User: The target is the KH-like domain of the GTPase Der from Halorhodospira halophila.

Target sequence: RDLATPELNDALQEALANHQPPLSRGRRIKLRYAHQGGHNPPVIVIHGNQVQRLPRAYMRYLENFFRDTFDLYGTPVRIECRASD

Starting nanobody, numbered sequentially: EVQLVESGGGLVQPGRSLTLSCAASGFNMRWYITGWYRQAPGKQRELVAAILFDEIEYADSVKGRFTISRDNAKNSIYLQMNSLRPEDTALYYCAKAIPGAFDLTSEEAYAYWGQGTQVTVSS

Predicted structure:
Amino acid sequence: RDLATPELNDALQEALANHQPPLSRGRRIKLRYAHQGGHNPPVIVIHGNQVQRLPRAYMRYLENFFRDTFDLYGTPVRIECRASD
Amino acid sequence: EVQLVESGGGLVQPGRSLTLSCAASGFNMRWYITGWYRQAPGKQRELVAAILFDEIEYADSVKGRFTISRDNAKNSIYLQMNSLRPEDTALYYCAKAIPGAFDLTSEEAYAYWGQGTQVTVSS
């Protein structure tokens, strides 16, 4: 399934508006942008600062948010975080 | 402004059923913990049921009898209460947790509360 980068980034901004990421080591974890990294199953790659430190509960929130936003019900959605700091 | 409005309470006989409704405004219920608490006279407020995404928690005292559900299109949650007992008599509150909370059972995270709807189970 193809997920367009502009739509992924619009969805990311909406997800951040609902629940901002927590602080880690005195600095806010920052999710900068997203793109698709795989199709079967869908893999959404998120780049940012300290993203490897996101709590599991926040990661589950993102998985549910993207699954619901892109109608991926019944499909495991994988989030892959890549630090760019 | 976050608002939560409960309805559906009433006087019912033991063994009967009621459905409570909670209409929410000021936030998208889809993405936040919401749920039902109850408080009987002289007792501490206690969690009845809570929902986030596909996760649901119930108090042990209501498992198998009560069902929480969410209708995202109506921005509402419901509590179906079957096989009601006198000890279910209480003021039932709809509640929402603060942003960033993901533990369904942590009462201190619930910062927004409705006015409550009374359920009385008596002969």

Model: All structures and effects on binding here are computed, not measured, and reflect how a structure prediction model judges the interface.

User: The nanobody's G100, in CDR3, makes a backbone hydrogen bond to the target's H19. What does G100Y do?

Model: Predicted binding is far weaker, and the variant has no reliable bound pose. The loop may need glycine's small size or flexibility to lie against H19.

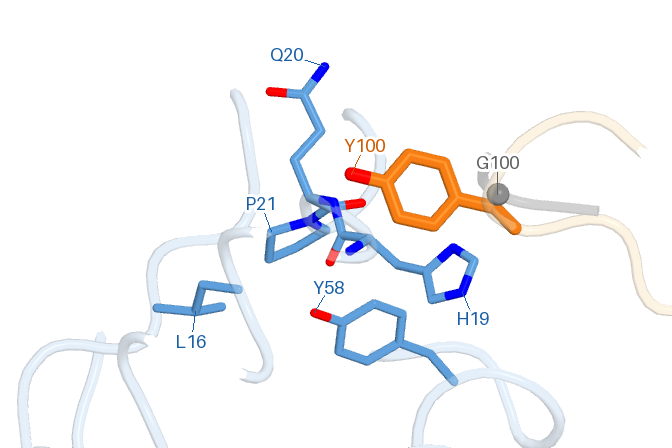
G100Y laid onto the earlier pose, with the old residue gray, the new one orange, and target residues L16, H19, Q20, P21 and Y58 blue. In every panel, a dashed line is a polar contact in that particular model; some don't hold up in repeat predictions, and the text doesn't count them.

User: Next door, P99 only grazes the target's N18 and H19. How does P99N fare?

Model: Predicted affinity falls sharply, and no convincing complex emerges. Such light contacts hardly explain that, so proline's rigid ring may be shaping CDR3.

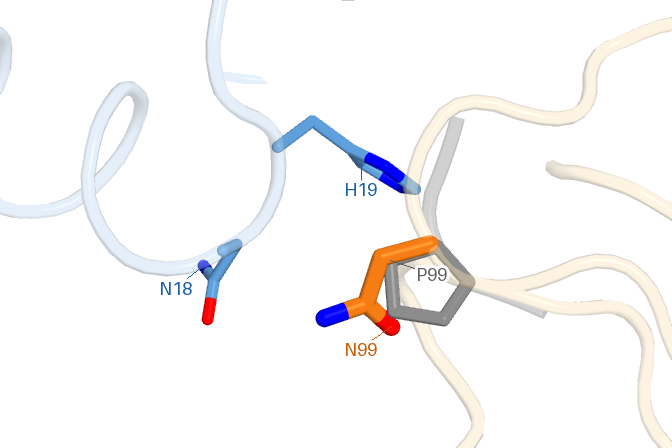
P99N beside target residues N18 and H19.

User: What about G100R, at the glycine whose backbone bonds to target H19?

Model: It is predicted to be highly deleterious, leaving the nanobody's placement uncertain. Tyrosine and arginine differ greatly in chemistry, which suggests a shared problem of bulk or backbone geometry.

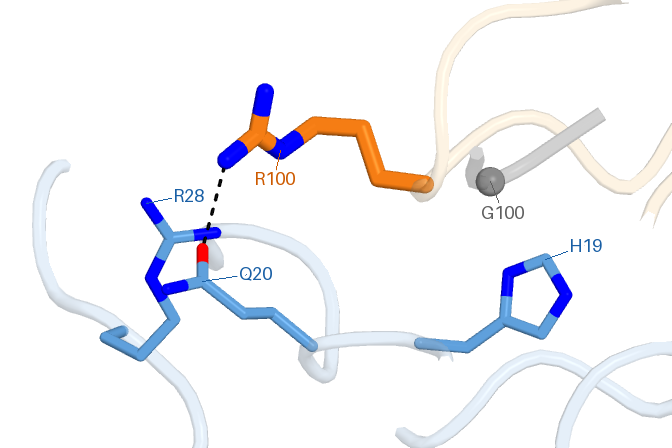
G100R with target residues H19, Q20 and R28.

User: In CDR1, Y32 hydrogen-bonds to the backbone of target N18 and rests against H19. What happens with Y32T?

Model: The substitution is predicted to weaken binding greatly, so the starting sequence remains the working design. No dependable pose is found, perhaps because threonine is too short to replace the ring against H19.

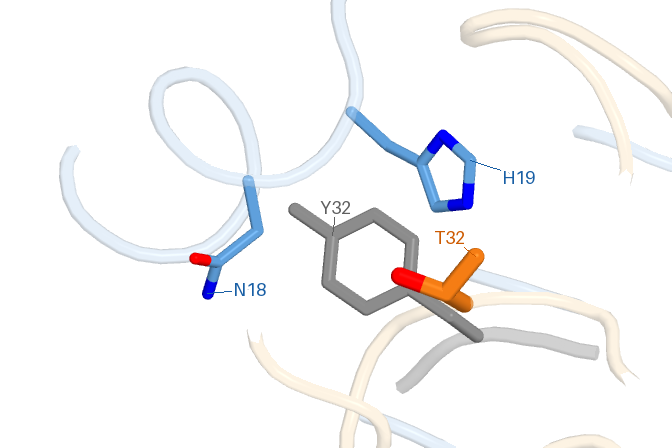
Y32T near target residues N18 and H19.

User: Its neighbour W31 lies against the target's N18, F65 and D68, with a backbone hydrogen bond to H19. And W31V?

Model: Predicted affinity rises, and this becomes the working design. V31 gives up D68 but keeps the other contacts. Elsewhere, the nanobody's R30 gains a salt bridge to target E14, its F53 reaches target D68, and its E55 hydrogen-bonds to target N64. A compact hydrophobic side chain probably lets the surrounding loops settle closer to the target's helices.

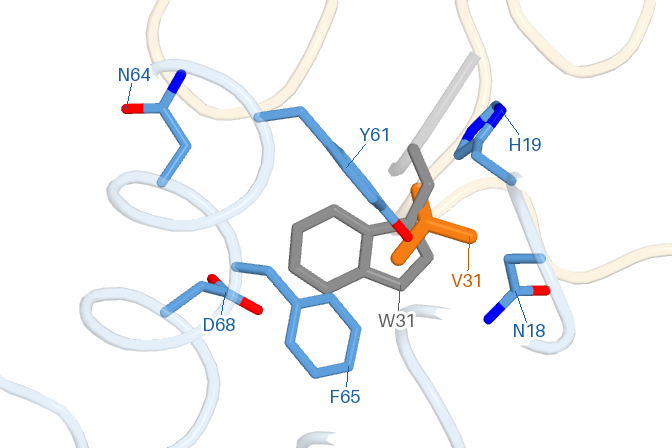
W31V among target residues N18, H19, Y61, N64, F65 and D68.

User: Besides that bond to N64, E55 in CDR2 forms a salt bridge with target R60. What is the effect of E55L?

Model: It is predicted to be neutral and is not carried forward. L55 lies against target R60 and Y61, while the nanobody's D54 takes over the salt bridge. Its I33 and L52 also gain contacts with target H19 and Y61, respectively. However, its R30 loses target E14, and its Y32 loses the bond to target N18 and the contact with H19. The gains and losses seem to cancel.

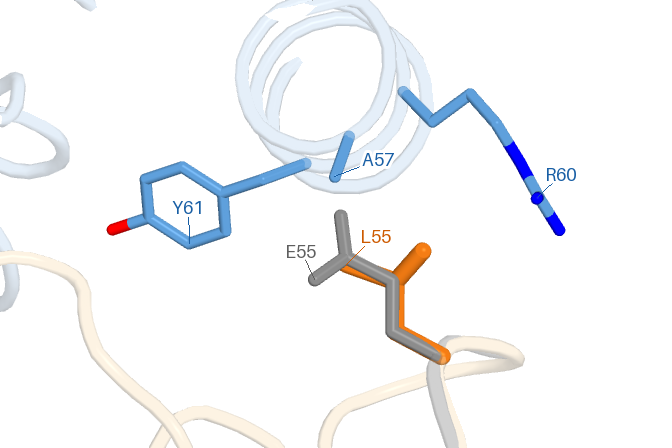
E55L with target residues A57, R60 and Y61, the old binder laid onto the new pose.

User: F102 in CDR3 nestles among the target's H19, A57, Y58 and Y61. How about F102K?

Model: Predicted binding is much weaker, with no trustworthy pose. This largely aromatic patch probably suits a ring, whereas lysine brings a charge that is costly to bury.

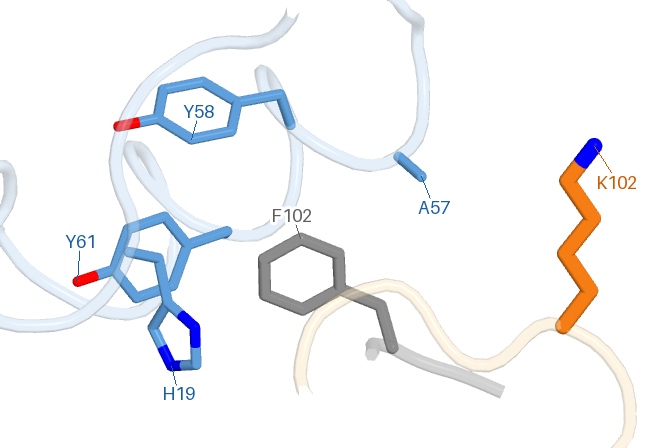
F102K laid onto the earlier pose, with target residues H19, A57, Y58 and Y61.

User: The nanobody's V31 touches target N18 and F65, and its backbone bonds to H19. What does V31K do?

Model: It is predicted to be very harmful, and the complex cannot be modelled with confidence. A long, charged side chain likely fits poorly against the nonpolar ring of F65.

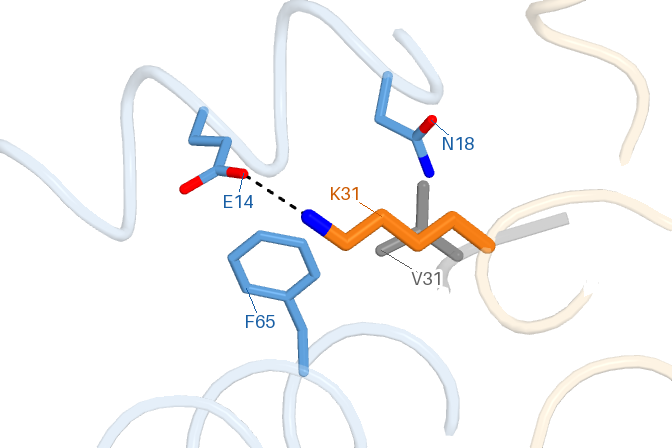
V31K with target residues E14, N18 and F65.

User: Back at the nanobody ring that contacts target H19, A57, Y58 and Y61, what about F102N?

Model: Predicted affinity falls steeply, and no clear binding mode appears. Asparagine is uncharged, so losing the broad nonpolar surface seems damaging enough on its own.

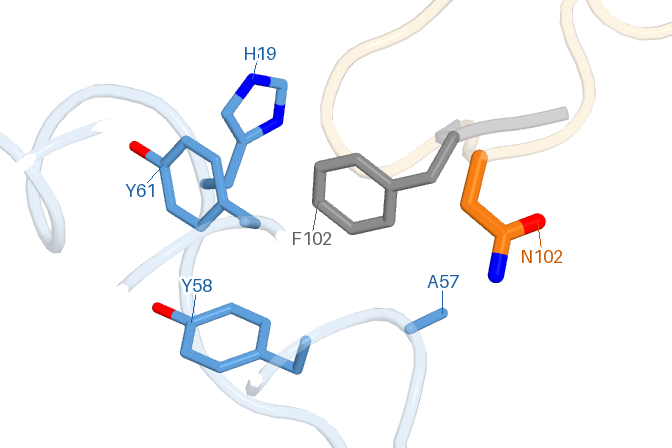
F102N overlaid on the earlier pose, beside target residues H19, A57, Y58 and Y61.

User: And F102V, facing those same four target residues?

Model: This too is predicted to weaken binding severely, again without a reliable pose. Being hydrophobic is apparently not enough, since valine lacks phenylalanine's reach and flat face.

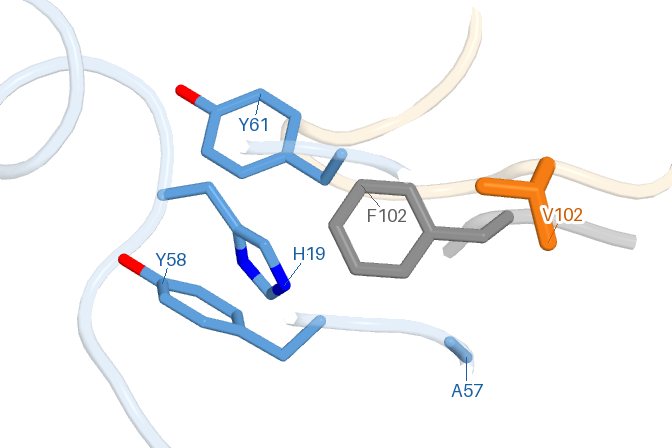
F102V with target residues H19, A57, Y58 and Y61.

User: V31Y replaces the nanobody valine that sits against target N18 and F65. How does it compare?

Model: Predicted binding is weaker, so valine stays. Y31 keeps those contacts and the backbone bond to H19, and adds a hydrogen bond to target E14, but the nanobody's R30 loses its salt bridge there. The larger side chain may displace a more valuable interaction than it supplies.

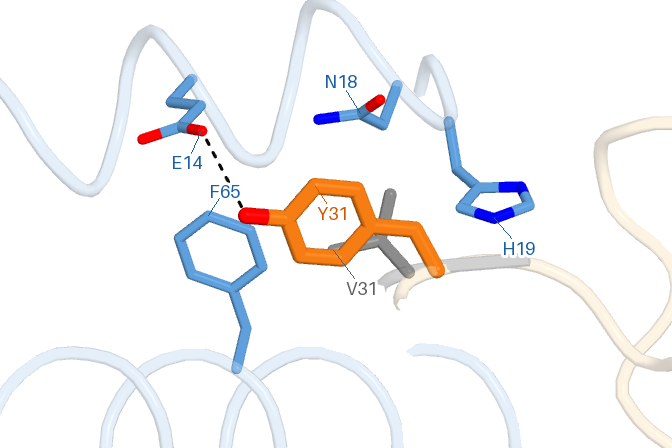
V31Y among target residues E14, N18, H19 and F65.

User: D54 in CDR2 only brushes the target's N64. What comes of D54F?

Model: The substitution is predicted to be harmless, but it brings no clear gain and is not kept. F54 spreads against target R67, D68 and Y73. Added contact evidently need not raise predicted affinity, perhaps because this patch is peripheral.

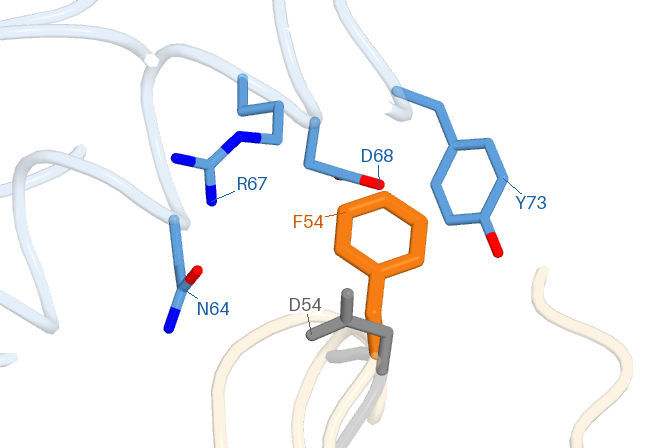
D54F with target residues N64, R67, D68 and Y73.

User: I98 in CDR3 has no lasting contact with the target. What does I98R do?

Model: It is predicted to be beneficial and joins W31V in the working design. R98 makes no steady target contact either, so the contacts do not explain the gain. An indirect effect on the loop is possible.

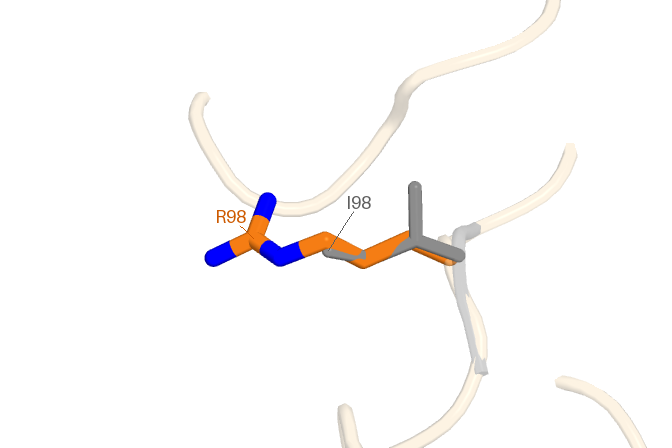
I98R, with no target residue close enough to be drawn.

User: The nanobody's Y32 now leans on target N18 and H19 and still bonds to the N18 backbone. What about Y32E?

Model: Predicted affinity falls a long way. E32 keeps only a glancing contact with H19. As with threonine, losing the ring is a likely cause, and the charge may add to the cost.

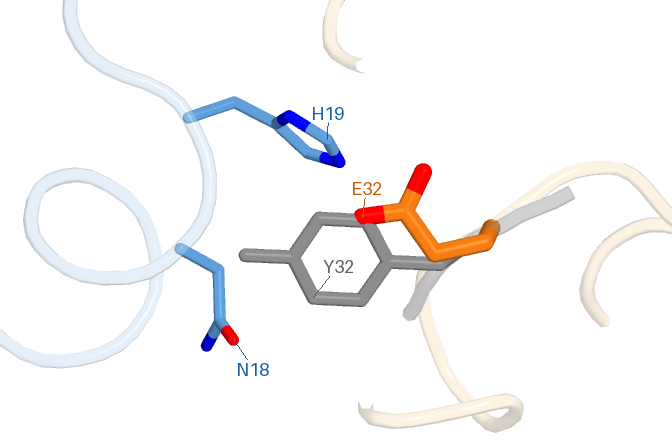
Y32E beside target residues N18 and H19.

User: And Y32F, at that same tyrosine against target N18 and H19?

Model: Predicted binding is stronger, and the working design takes on Y32F. Without the hydroxyl the hydrogen bond is gone, yet F32 still presses against both residues. The ring appears to be what matters, and the hydroxyl's bond may not have repaid the cost of shedding water.

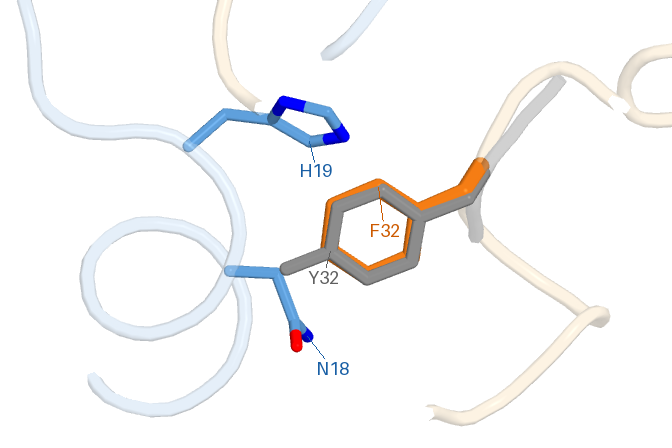
Y32F beside target residues N18 and H19.

User: The nanobody's V31 still contacts target N18 and F65, with its backbone bonded to H19. How does V31H fare?

Model: It is predicted to be deleterious and is set aside. H31 hydrogen-bonds to N18 and retains F65 and the backbone bond. The nanobody's R30, however, trades its salt bridge to target E14 and hydrogen bond to T69 for a hydrogen bond to target Y73. As with tryptophan and tyrosine, a ring here seems to keep R30 from E14.

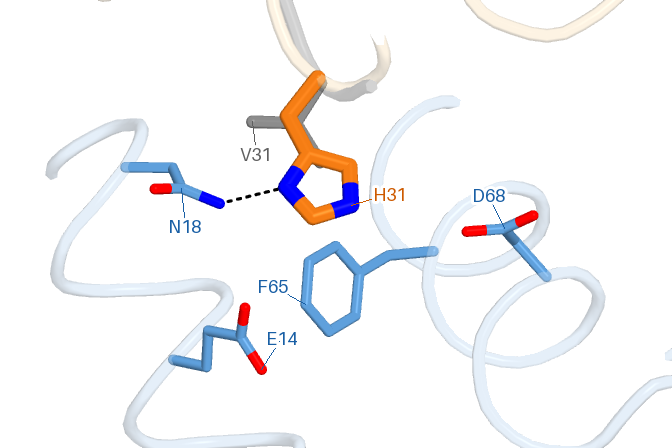
V31H with target residues E14, N18, F65 and D68.

User: The nanobody's E55 pairs with target R60 in a salt bridge. What happens with E55R?

Model: Predicted binding is far weaker, and no credible pose remains. Since leucine is tolerated here, repulsion between the two arginines is a likelier cause than the loss of glutamate alone.

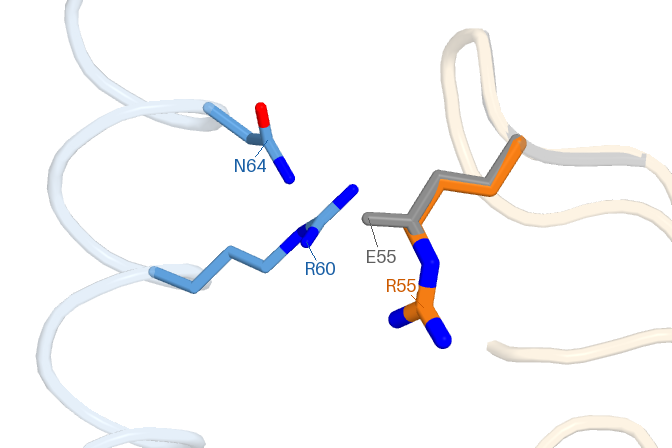
E55R laid onto the earlier pose, with target residues R60 and N64.

User: Which design ranks highest overall?

Model: The one carrying W31V, Y32F and I98R. Its predicted binding is far stronger than the starting nanobody's, and its interface is modelled with confidence.

Final sequence: EVQLVESGGGLVQPGRSLTLSCAASGFNMRVFITGWYRQAPGKQRELVAAILFDEIEYADSVKGRFTISRDNAKNSIYLQMNSLRPEDTALYYCAKARPGAFDLTSEEAYAYWGQGTQVTVSS

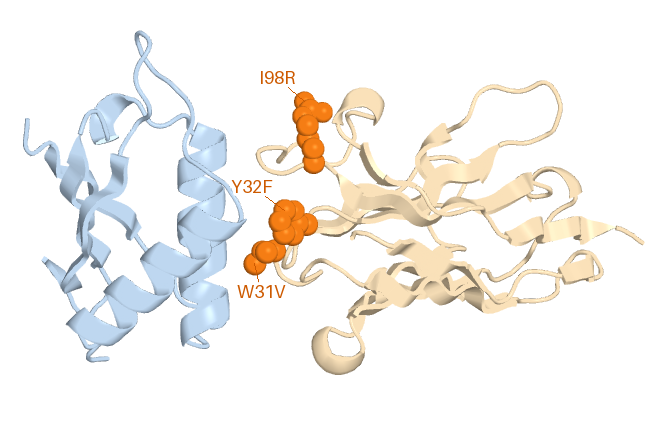
The whole final complex, with the target pale blue, the nanobody pale orange, and the side chains from W31V, Y32F and I98R as orange spheres.

User: So what does this target want from a binder?

Model: The predictions favor nonpolar side chains around the target's loop residue H19 and the neighbouring helices. On the nanobody, that means phenylalanine at 32 against N18 and H19, phenylalanine at 102 against H19, A57, Y58 and Y61, and a compact valine at 31 against N18 and F65. The nanobody's F53 covers target Y61, N64, F65 and D68, though no variant tests it. Its V31 and G100 make backbone hydrogen bonds to H19, P99 may hold CDR3 in shape, and R98 is favored for unclear reasons.

Complementary charges complete the modelled interface. The nanobody's R30, also untested, pairs with target E14 and D68 and hydrogen-bonds to T69. Its E55 pairs with target R60, though leucine does about as well.

The predictions disfavor replacing the nanobody's P99 or G100, removing the rings at 32 or 102, placing a bulky or charged side chain at 31, and putting a positive charge at 55.